# Designing a nanobody against a GCN5-related N-acetyl transferase

The target is a GCN5-related N-acetyl transferase from Bifidobacterium.

Target sequence: MAVHLLAFDGNRAVATCRFYADPDHSDQPGRYVIARLAVLPDAQGRGIGSQLLADAERRIAHSGGTIAAVHSENDHYKFYERRGYQLTDELYDDGRHGWLIKALI

Starting nanobody, numbered sequentially along the chain: QVQLVETGGGLVQPGGSLKLSCAASGSVSRIDEFGWYRQAPGKQRELVATMHENGSFFSEDSVKGRFTISRDNAKNTVYLQMNSLKPEDTAVYYCNAIVEGPLSPLYWGQGTQVTVSS

Predicted structure:
Amino acid sequence: MAVHLLAFDGNRAVATCRFYADPDHSDQPGRYVIARLAVLPDAQGRGIGSQLLADAERRIAHSGGTIAAVHSENDHYKFYERRGYQLTDELYDDGRHGWLIKALI
Amino acid sequence: QVQLVETGGGLVQPGGSLKLSCAASGSVSRIDEFGWYRQAPGKQRELVATMHENGSFFSEDSVKGRFTISRDNAKNTVYLQMNSLKPEDTAVYYCNAIVEGPLSPLYWGQGTQVTVSS
Repeated sequence: MAVHLLAFDGNRAVATCRFYADPDHSDQPGRYVIARLAVLPDAQGRGIGSQLLADAERRIAHSGGTIAAVHSENDHYKFYERRGYQLTDELYDDGRHGWLIKALI
Repeated sequence: QVQLVETGGGLVQPGGSLKLSCAASGSVSRIDEFGWYRQAPGKQRELVATMHENGSFFSEDSVKGRFTISRDNAKNTVYLQMNSLKPEDTAVYYCNAIVEGPLSPLYWGQGTQVTVSS
């Protein structure tokens, strides 16, 4: 079951994401995936993506989640690392993409 | 750069059917996911259904069994088949697309009005 979020600037829907309990890592209880973080091109660079990511993290923690996981292309690892995510050893396509995780308080 | 144009909206009686189309142009080979949303008067825009490039899909509980999302890769078009329409389905319907790439760019269509009324 996925929770879908929209972020608004006034009446404009400027960003979306979704999160759900990770069905593929049952050995890590409390692990949630945040997926489909997407921002209108003309709204990028305003911190909207990071604000929506943080909101998803807070909602996961409120639901009892303890780990947020994202699957990212390697040119985005820095975006997530700056926000407290750590790259795991689950790497694919010669390191071009992989999983990053963040422990939630 | 993706442009989305919805068509197929209109006035229909309760119990009727409509099929919405959303045609994508531009950088369409990189579209990871299409979605359909709706916004009723005075309400926030809400998710209706999504379809991933790999064929997996989701529909909201309120439309399950009545609405079916599909896509035609040759035409770069996503559809929403709406059956057993109710007055509560009256809304502007928007499609969106999420493109693979840096910060996964998001695009919306202009919307198409669906009115279910006798």

All structures and binding effects described here are computed, and none is measured.

## CDR3 around the target's Pro41 and His76

What happens when the nanobody's tyrosine 107 is changed to phenylalanine? Predicted binding is about level with the reference, the best design so far, which here is the starting nanobody. Either ring rests on the target's Pro41, suggesting that the hydroxyl adds little. Tyr107 stays.

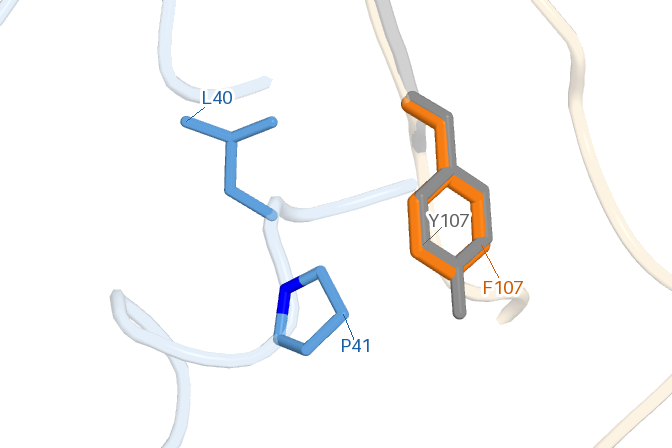
Tyrosine 107 to phenylalanine beside the target's Leu40 and Pro41, with the old side chain gray, the new one orange and target residues blue. These views use one predicted model apiece and draw its polar contacts as dashes; a bond that most other predictions lack is treated as absent in the text.

How does a candidate with leucine 103 to phenylalanine fare? The modelled interaction is essentially unchanged. Leucine touches the target's Gln44 and Phe79, and its backbone hydrogen-bonds to His76. Phenylalanine gives up Gln44 and keeps the rest, so the reference stands.

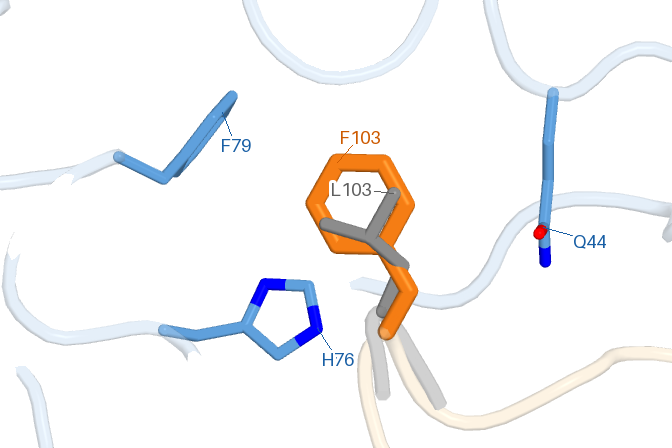
Leucine 103 to phenylalanine, with the target's Gln44, His76 and Phe79.

What about leucine 103 to methionine? This too leaves predicted binding about the same, and is not kept. The flexible chain lies against the target's Gln44 and His76, without the Phe79 contact or the His76 hydrogen bond. The nanobody's Ser104 also loses its backbone bond to the target's Val39, at surprisingly little apparent cost.

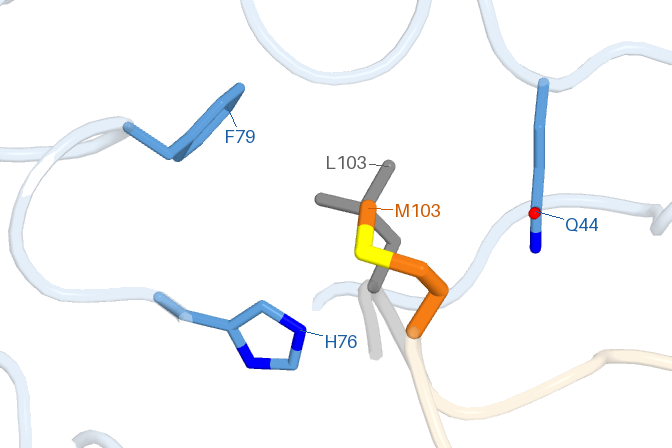
Leucine 103 to methionine, with the target's Gln44, His76 and Phe79.

What follows from pairing glycine 101 to glutamate with leucine 103 to phenylalanine? The pair is predicted to impair binding and is dropped. Gly101 only grazes the target's His76 in the reference, and the candidate has no reliable pose. Since Phe103 alone is neutral, suspicion falls on the glutamate, which adds charge and restricts a flexible point in the loop.

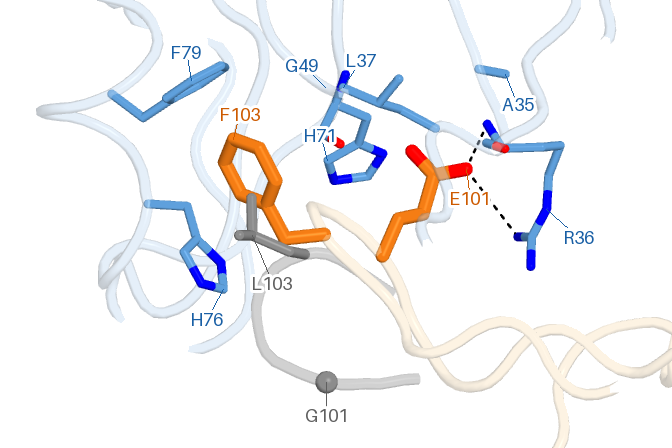
Glycine 101 to glutamate and leucine 103 to phenylalanine, with target residues including Arg36, His76 and Phe79.

What is the effect of serine 104 to tryptophan? The modelled interaction gets weaker, so serine remains. It sits against the target's Ala38 and pairs backbone to backbone with Val39. The candidate cannot be placed with confidence, plausibly because such a close approach leaves no room for an indole ring.

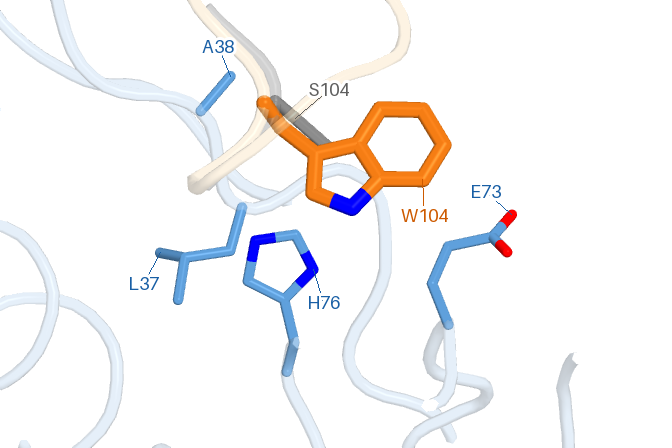
Serine 104 to tryptophan, with the target's Leu37, Ala38, Glu73 and His76.

How does leucine 103 to isoleucine compare? It is predicted to improve binding, and this candidate becomes the reference. The residue trades the target's Phe79 for Val39, still touches Gln44, and moves its backbone hydrogen bond from His76 to Gln44. The nanobody's Pro102 now bonds to His76 instead. Branching nearer the backbone may seat the loop more favorably.

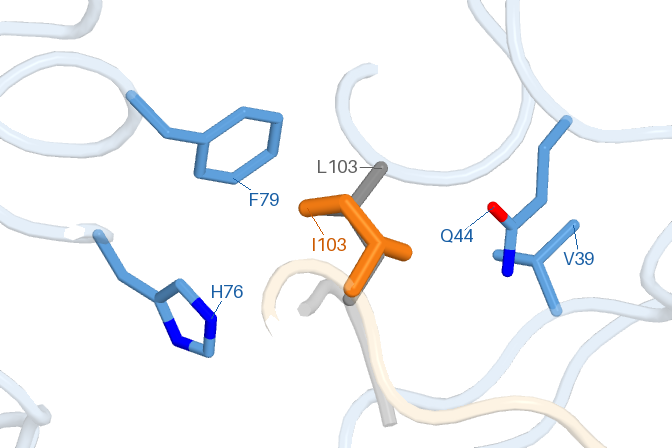
Leucine 103 to isoleucine, with the target's Val39, Gln44, His76 and Phe79.

With Ile103 in place, what does serine 104 to alanine do? It makes no real difference to predicted binding and is not adopted. Alanine keeps the target's Ala38 and Val39 and adds a backbone bond to Leu37. Losses may offset this: the nanobody's Pro102 loses its bond to His76, Ile103 its packing on Gln44, and Glu33 its packing on Arg36.

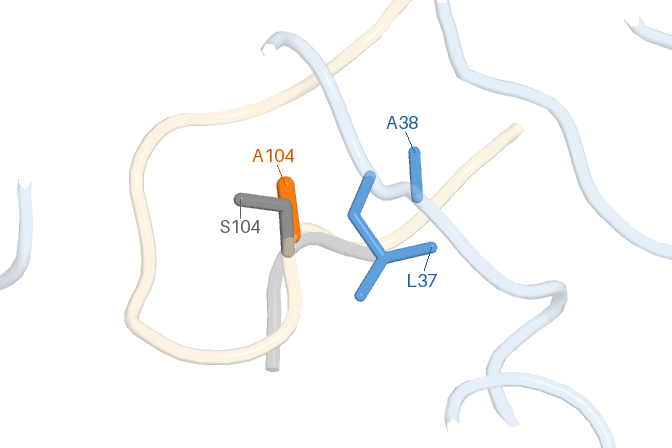
Serine 104 to alanine, with the target's Leu37 and Ala38.

What comes of tyrosine 107 to histidine? The modelled interaction weakens, and tyrosine is retained. Both rings touch the target's Pro41, so the contacts do not explain the difference. Since phenylalanine is tolerated, a smaller, more polar ring may simply be a poorer partner for proline.

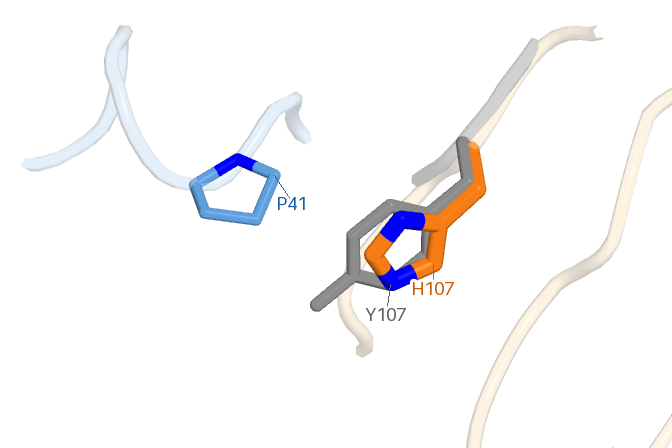
Tyrosine 107 to histidine, with the target's Pro41.

Where does proline 105 to leucine lead? The modelled interaction gets stronger, and Leu105 joins Ile103 in the reference. Old and new side chains both lean on the target's Pro41, while the nanobody's Ile103 loses its bond to Gln44 and Glu33 its packing on Arg36. These contacts do not account for the gain, though leucine may offer more nonpolar surface or a freer backbone.

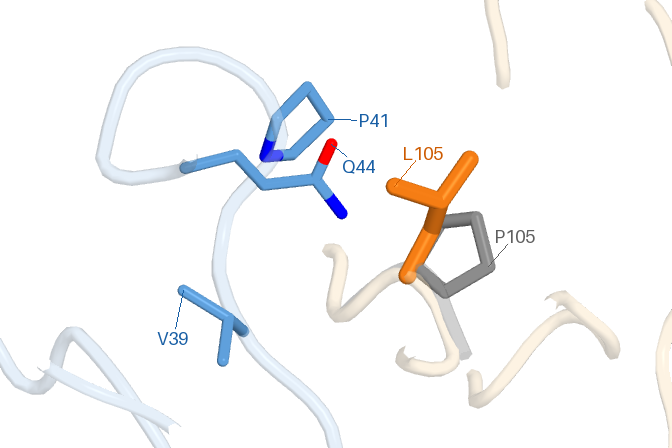
Proline 105 to leucine, with the target's Val39, Pro41 and Gln44.

## CDR3 against the target's strands

What happens with leucine 106 to phenylalanine? It is predicted to impair binding severely and is discarded. Leucine nestles among the target's Ala15, Thr16, Ala38, Val39 and Leu40, and pairs with the Val39 backbone. No dependable pose emerges for phenylalanine, whose rigid ring may not fit this largely nonpolar hollow.

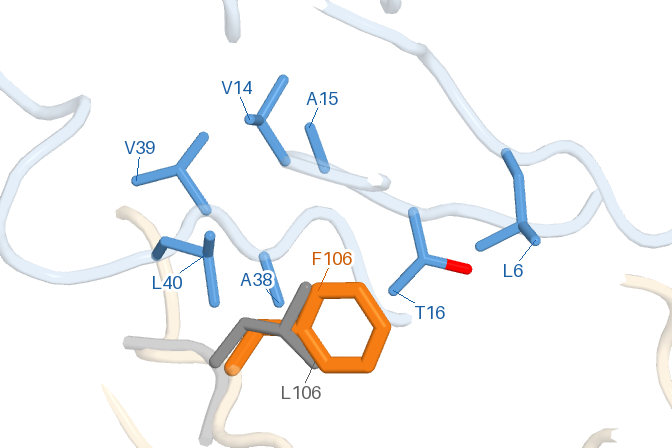
Leucine 106 to phenylalanine, with target residues including Ala15, Thr16, Ala38 and Leu40.

And leucine 106 to tyrosine? Predicted binding is again far weaker, so leucine stays. The pose is too uncertain to read contacts from, but tyrosine presumably poses the same problem of shape, with a hydroxyl to accommodate as well.

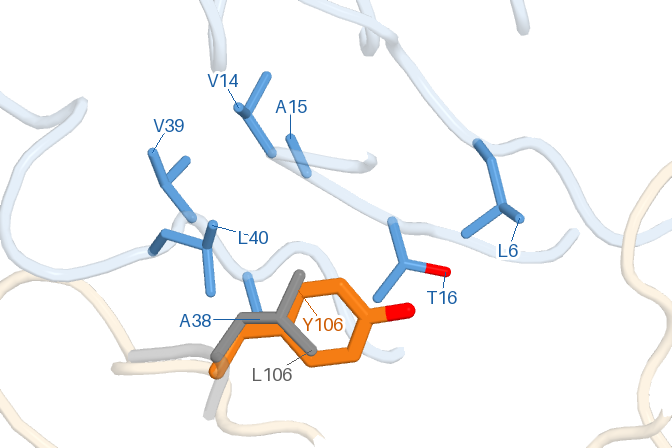
Leucine 106 to tyrosine, with target residues including Ala15, Thr16, Ala38 and Leu40.

How does a candidate combining isoleucine 98 to alanine with tyrosine 107 to asparagine perform? The modelled interaction gets much weaker, and neither mutation is kept. In the reference, Ile98 lies on the target's Arg36 and Ala38, and Tyr107 on Pro41. Both mutations remove nonpolar surface, but the candidate has no trustworthy pose and their effects cannot be separated.

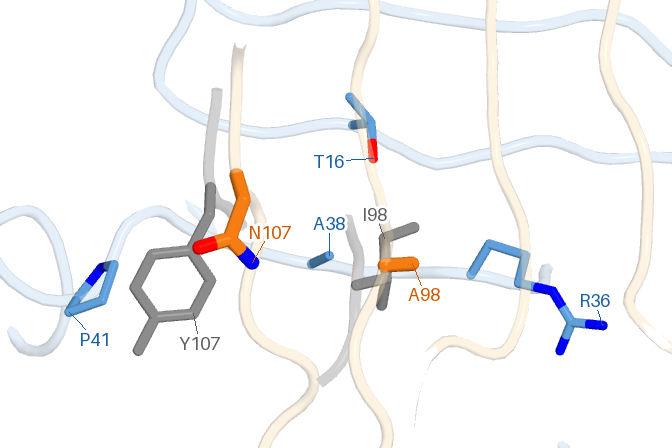
Isoleucine 98 to alanine and tyrosine 107 to asparagine, with the target's Thr16, Arg36, Ala38 and Pro41.

What does leucine 106 to threonine bring? A large loss in predicted binding leaves the reference in place. Threonine keeps the target's Ala38, Val39 and Leu40, including the backbone bond, but falls short of Ala15 and Thr16. Nearby, the nanobody's Leu105 gains Gln44 and Pro102 leaves His76. The short, polar side chain probably underfills the hollow.

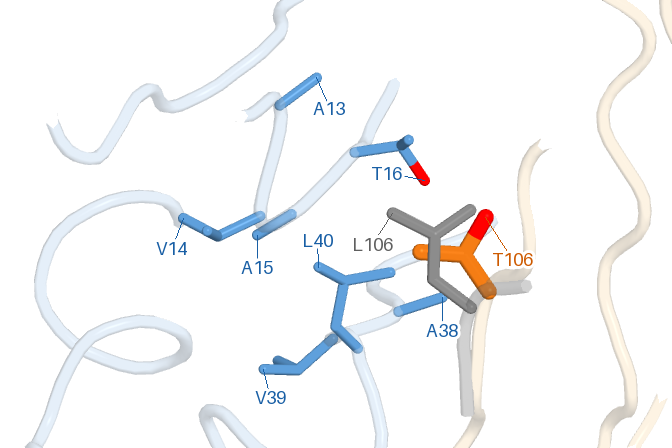
Leucine 106 to threonine, with target residues including Ala15, Thr16, Ala38 and Leu40.

What if leucine 105 to phenylalanine accompanies leucine 106 to valine? Together they are predicted to impair binding greatly, and both are dropped. Phe105 adds the target's Gln44 to its Pro41 contact. The nanobody also gains packing from Phe58 to His4 and Glu100 to Glu73, and a bond from Ile103 to Gln44. Yet valine, like threonine, misses Ala15 and Thr16. Lost reach is a likely cause, although neither mutation is tested alone.

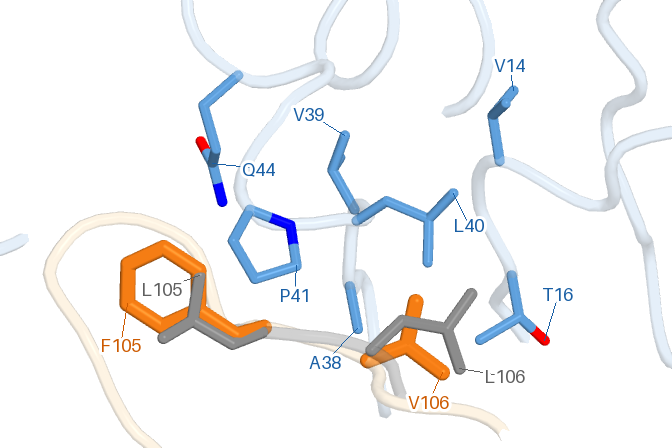
Leucine 105 to phenylalanine and leucine 106 to valine, with target residues including Thr16, Leu40, Pro41 and Gln44.

## The CDR3 tip and CDR2

What results from proline 102 to glycine together with serine 104 to glycine? The pair is predicted to improve binding, and both enter the reference. Position 102 exchanges packing on the target's His76 for a backbone hydrogen bond to Tyr80. Position 104 leaves Ala38 but keeps the backbone bonds to Leu37 and Val39 that serine makes by this stage. The nanobody's Asp32 loses its salt bridge to Arg36, while Glu100 is no longer close to the like-charged Glu73. Added flexibility may let the loop settle better, but neither glycine can be credited alone.

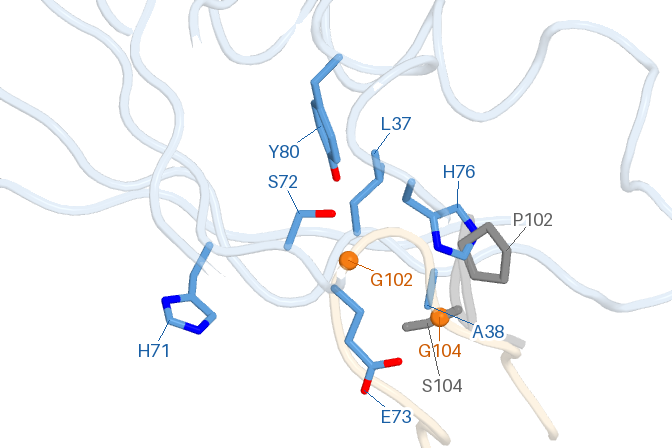
Proline 102 to glycine and serine 104 to glycine, with target residues including Leu37, Glu73, His76 and Tyr80.

How do histidine 52 to leucine and isoleucine 103 to leucine work out? The modelled interaction gets weaker, so the reference holds. In CDR2, His52 hydrogen-bonds to the target's Arg36, whereas leucine cannot and merely brushes Arg18 and Arg36. Ile103 now lies against the target's His76, Phe79 and Tyr80; leucine packs only on Phe79, with a backbone bond to His76. Either mutation could contribute.

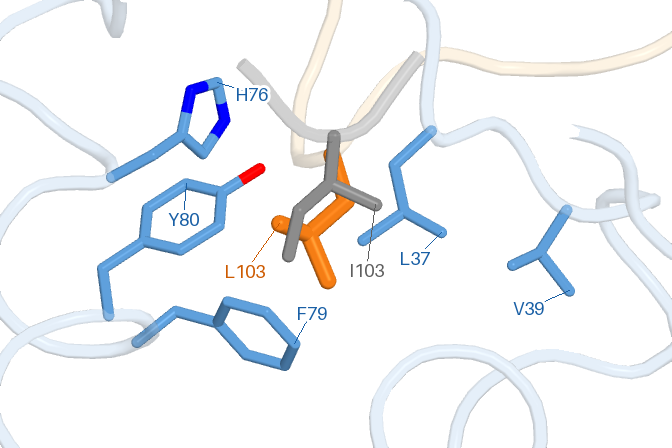
Histidine 52 to leucine and isoleucine 103 to leucine, with target residues including His76, Phe79 and Tyr80.

## What the target wants

The best design overall carries Gly102, Ile103, Gly104 and Leu105. It has a confidently modelled interface and is predicted to bind far better than the starting nanobody.

Its sequence is: QVQLVETGGGLVQPGGSLKLSCAASGSVSRIDEFGWYRQAPGKQRELVATMHENGSFFSEDSVKGRFTISRDNAKNTVYLQMNSLKPEDTAVYYCNAIVEGGIGLLYWGQGTQVTVSS

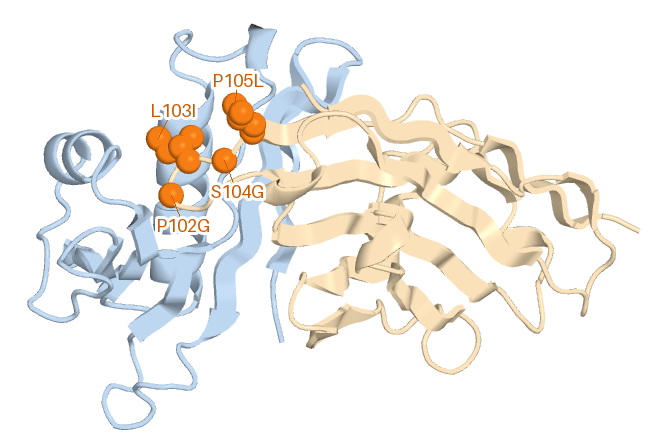
The final complex, with the target pale blue, the nanobody pale orange and side chains that differ from the start as orange spheres.

The predictions favor a CDR3 that pairs with the backbone of the target's Leu37 and Val39 and fills the neighboring hollow with Leu106. Aromatic and shorter replacements there all fare much worse. They also favor isoleucine at nanobody position 103, against the target's His76, Phe79 and Tyr80, flanked by glycines at 102 and 104. The target's Pro41 is well served by Leu105 and by tyrosine or phenylalanine at 107.

Around this loop, the nanobody's Ile98 covers the target's Arg36 and Ala38, His52 hydrogen-bonds to Arg36, and Glu33 forms salt bridges with Arg18 and Arg36. In the framework, Tyr37, Arg45 and Trp108 meet the target's Leu6, Trp108 also binds Ala13, and Leu47 rests on His4. None of these is mutated alone, so their individual worth is uncertain.

Besides keeping Leu106, the predictions favor avoiding bulk at 104, small polar side chains at 107 and probably glutamate at 101.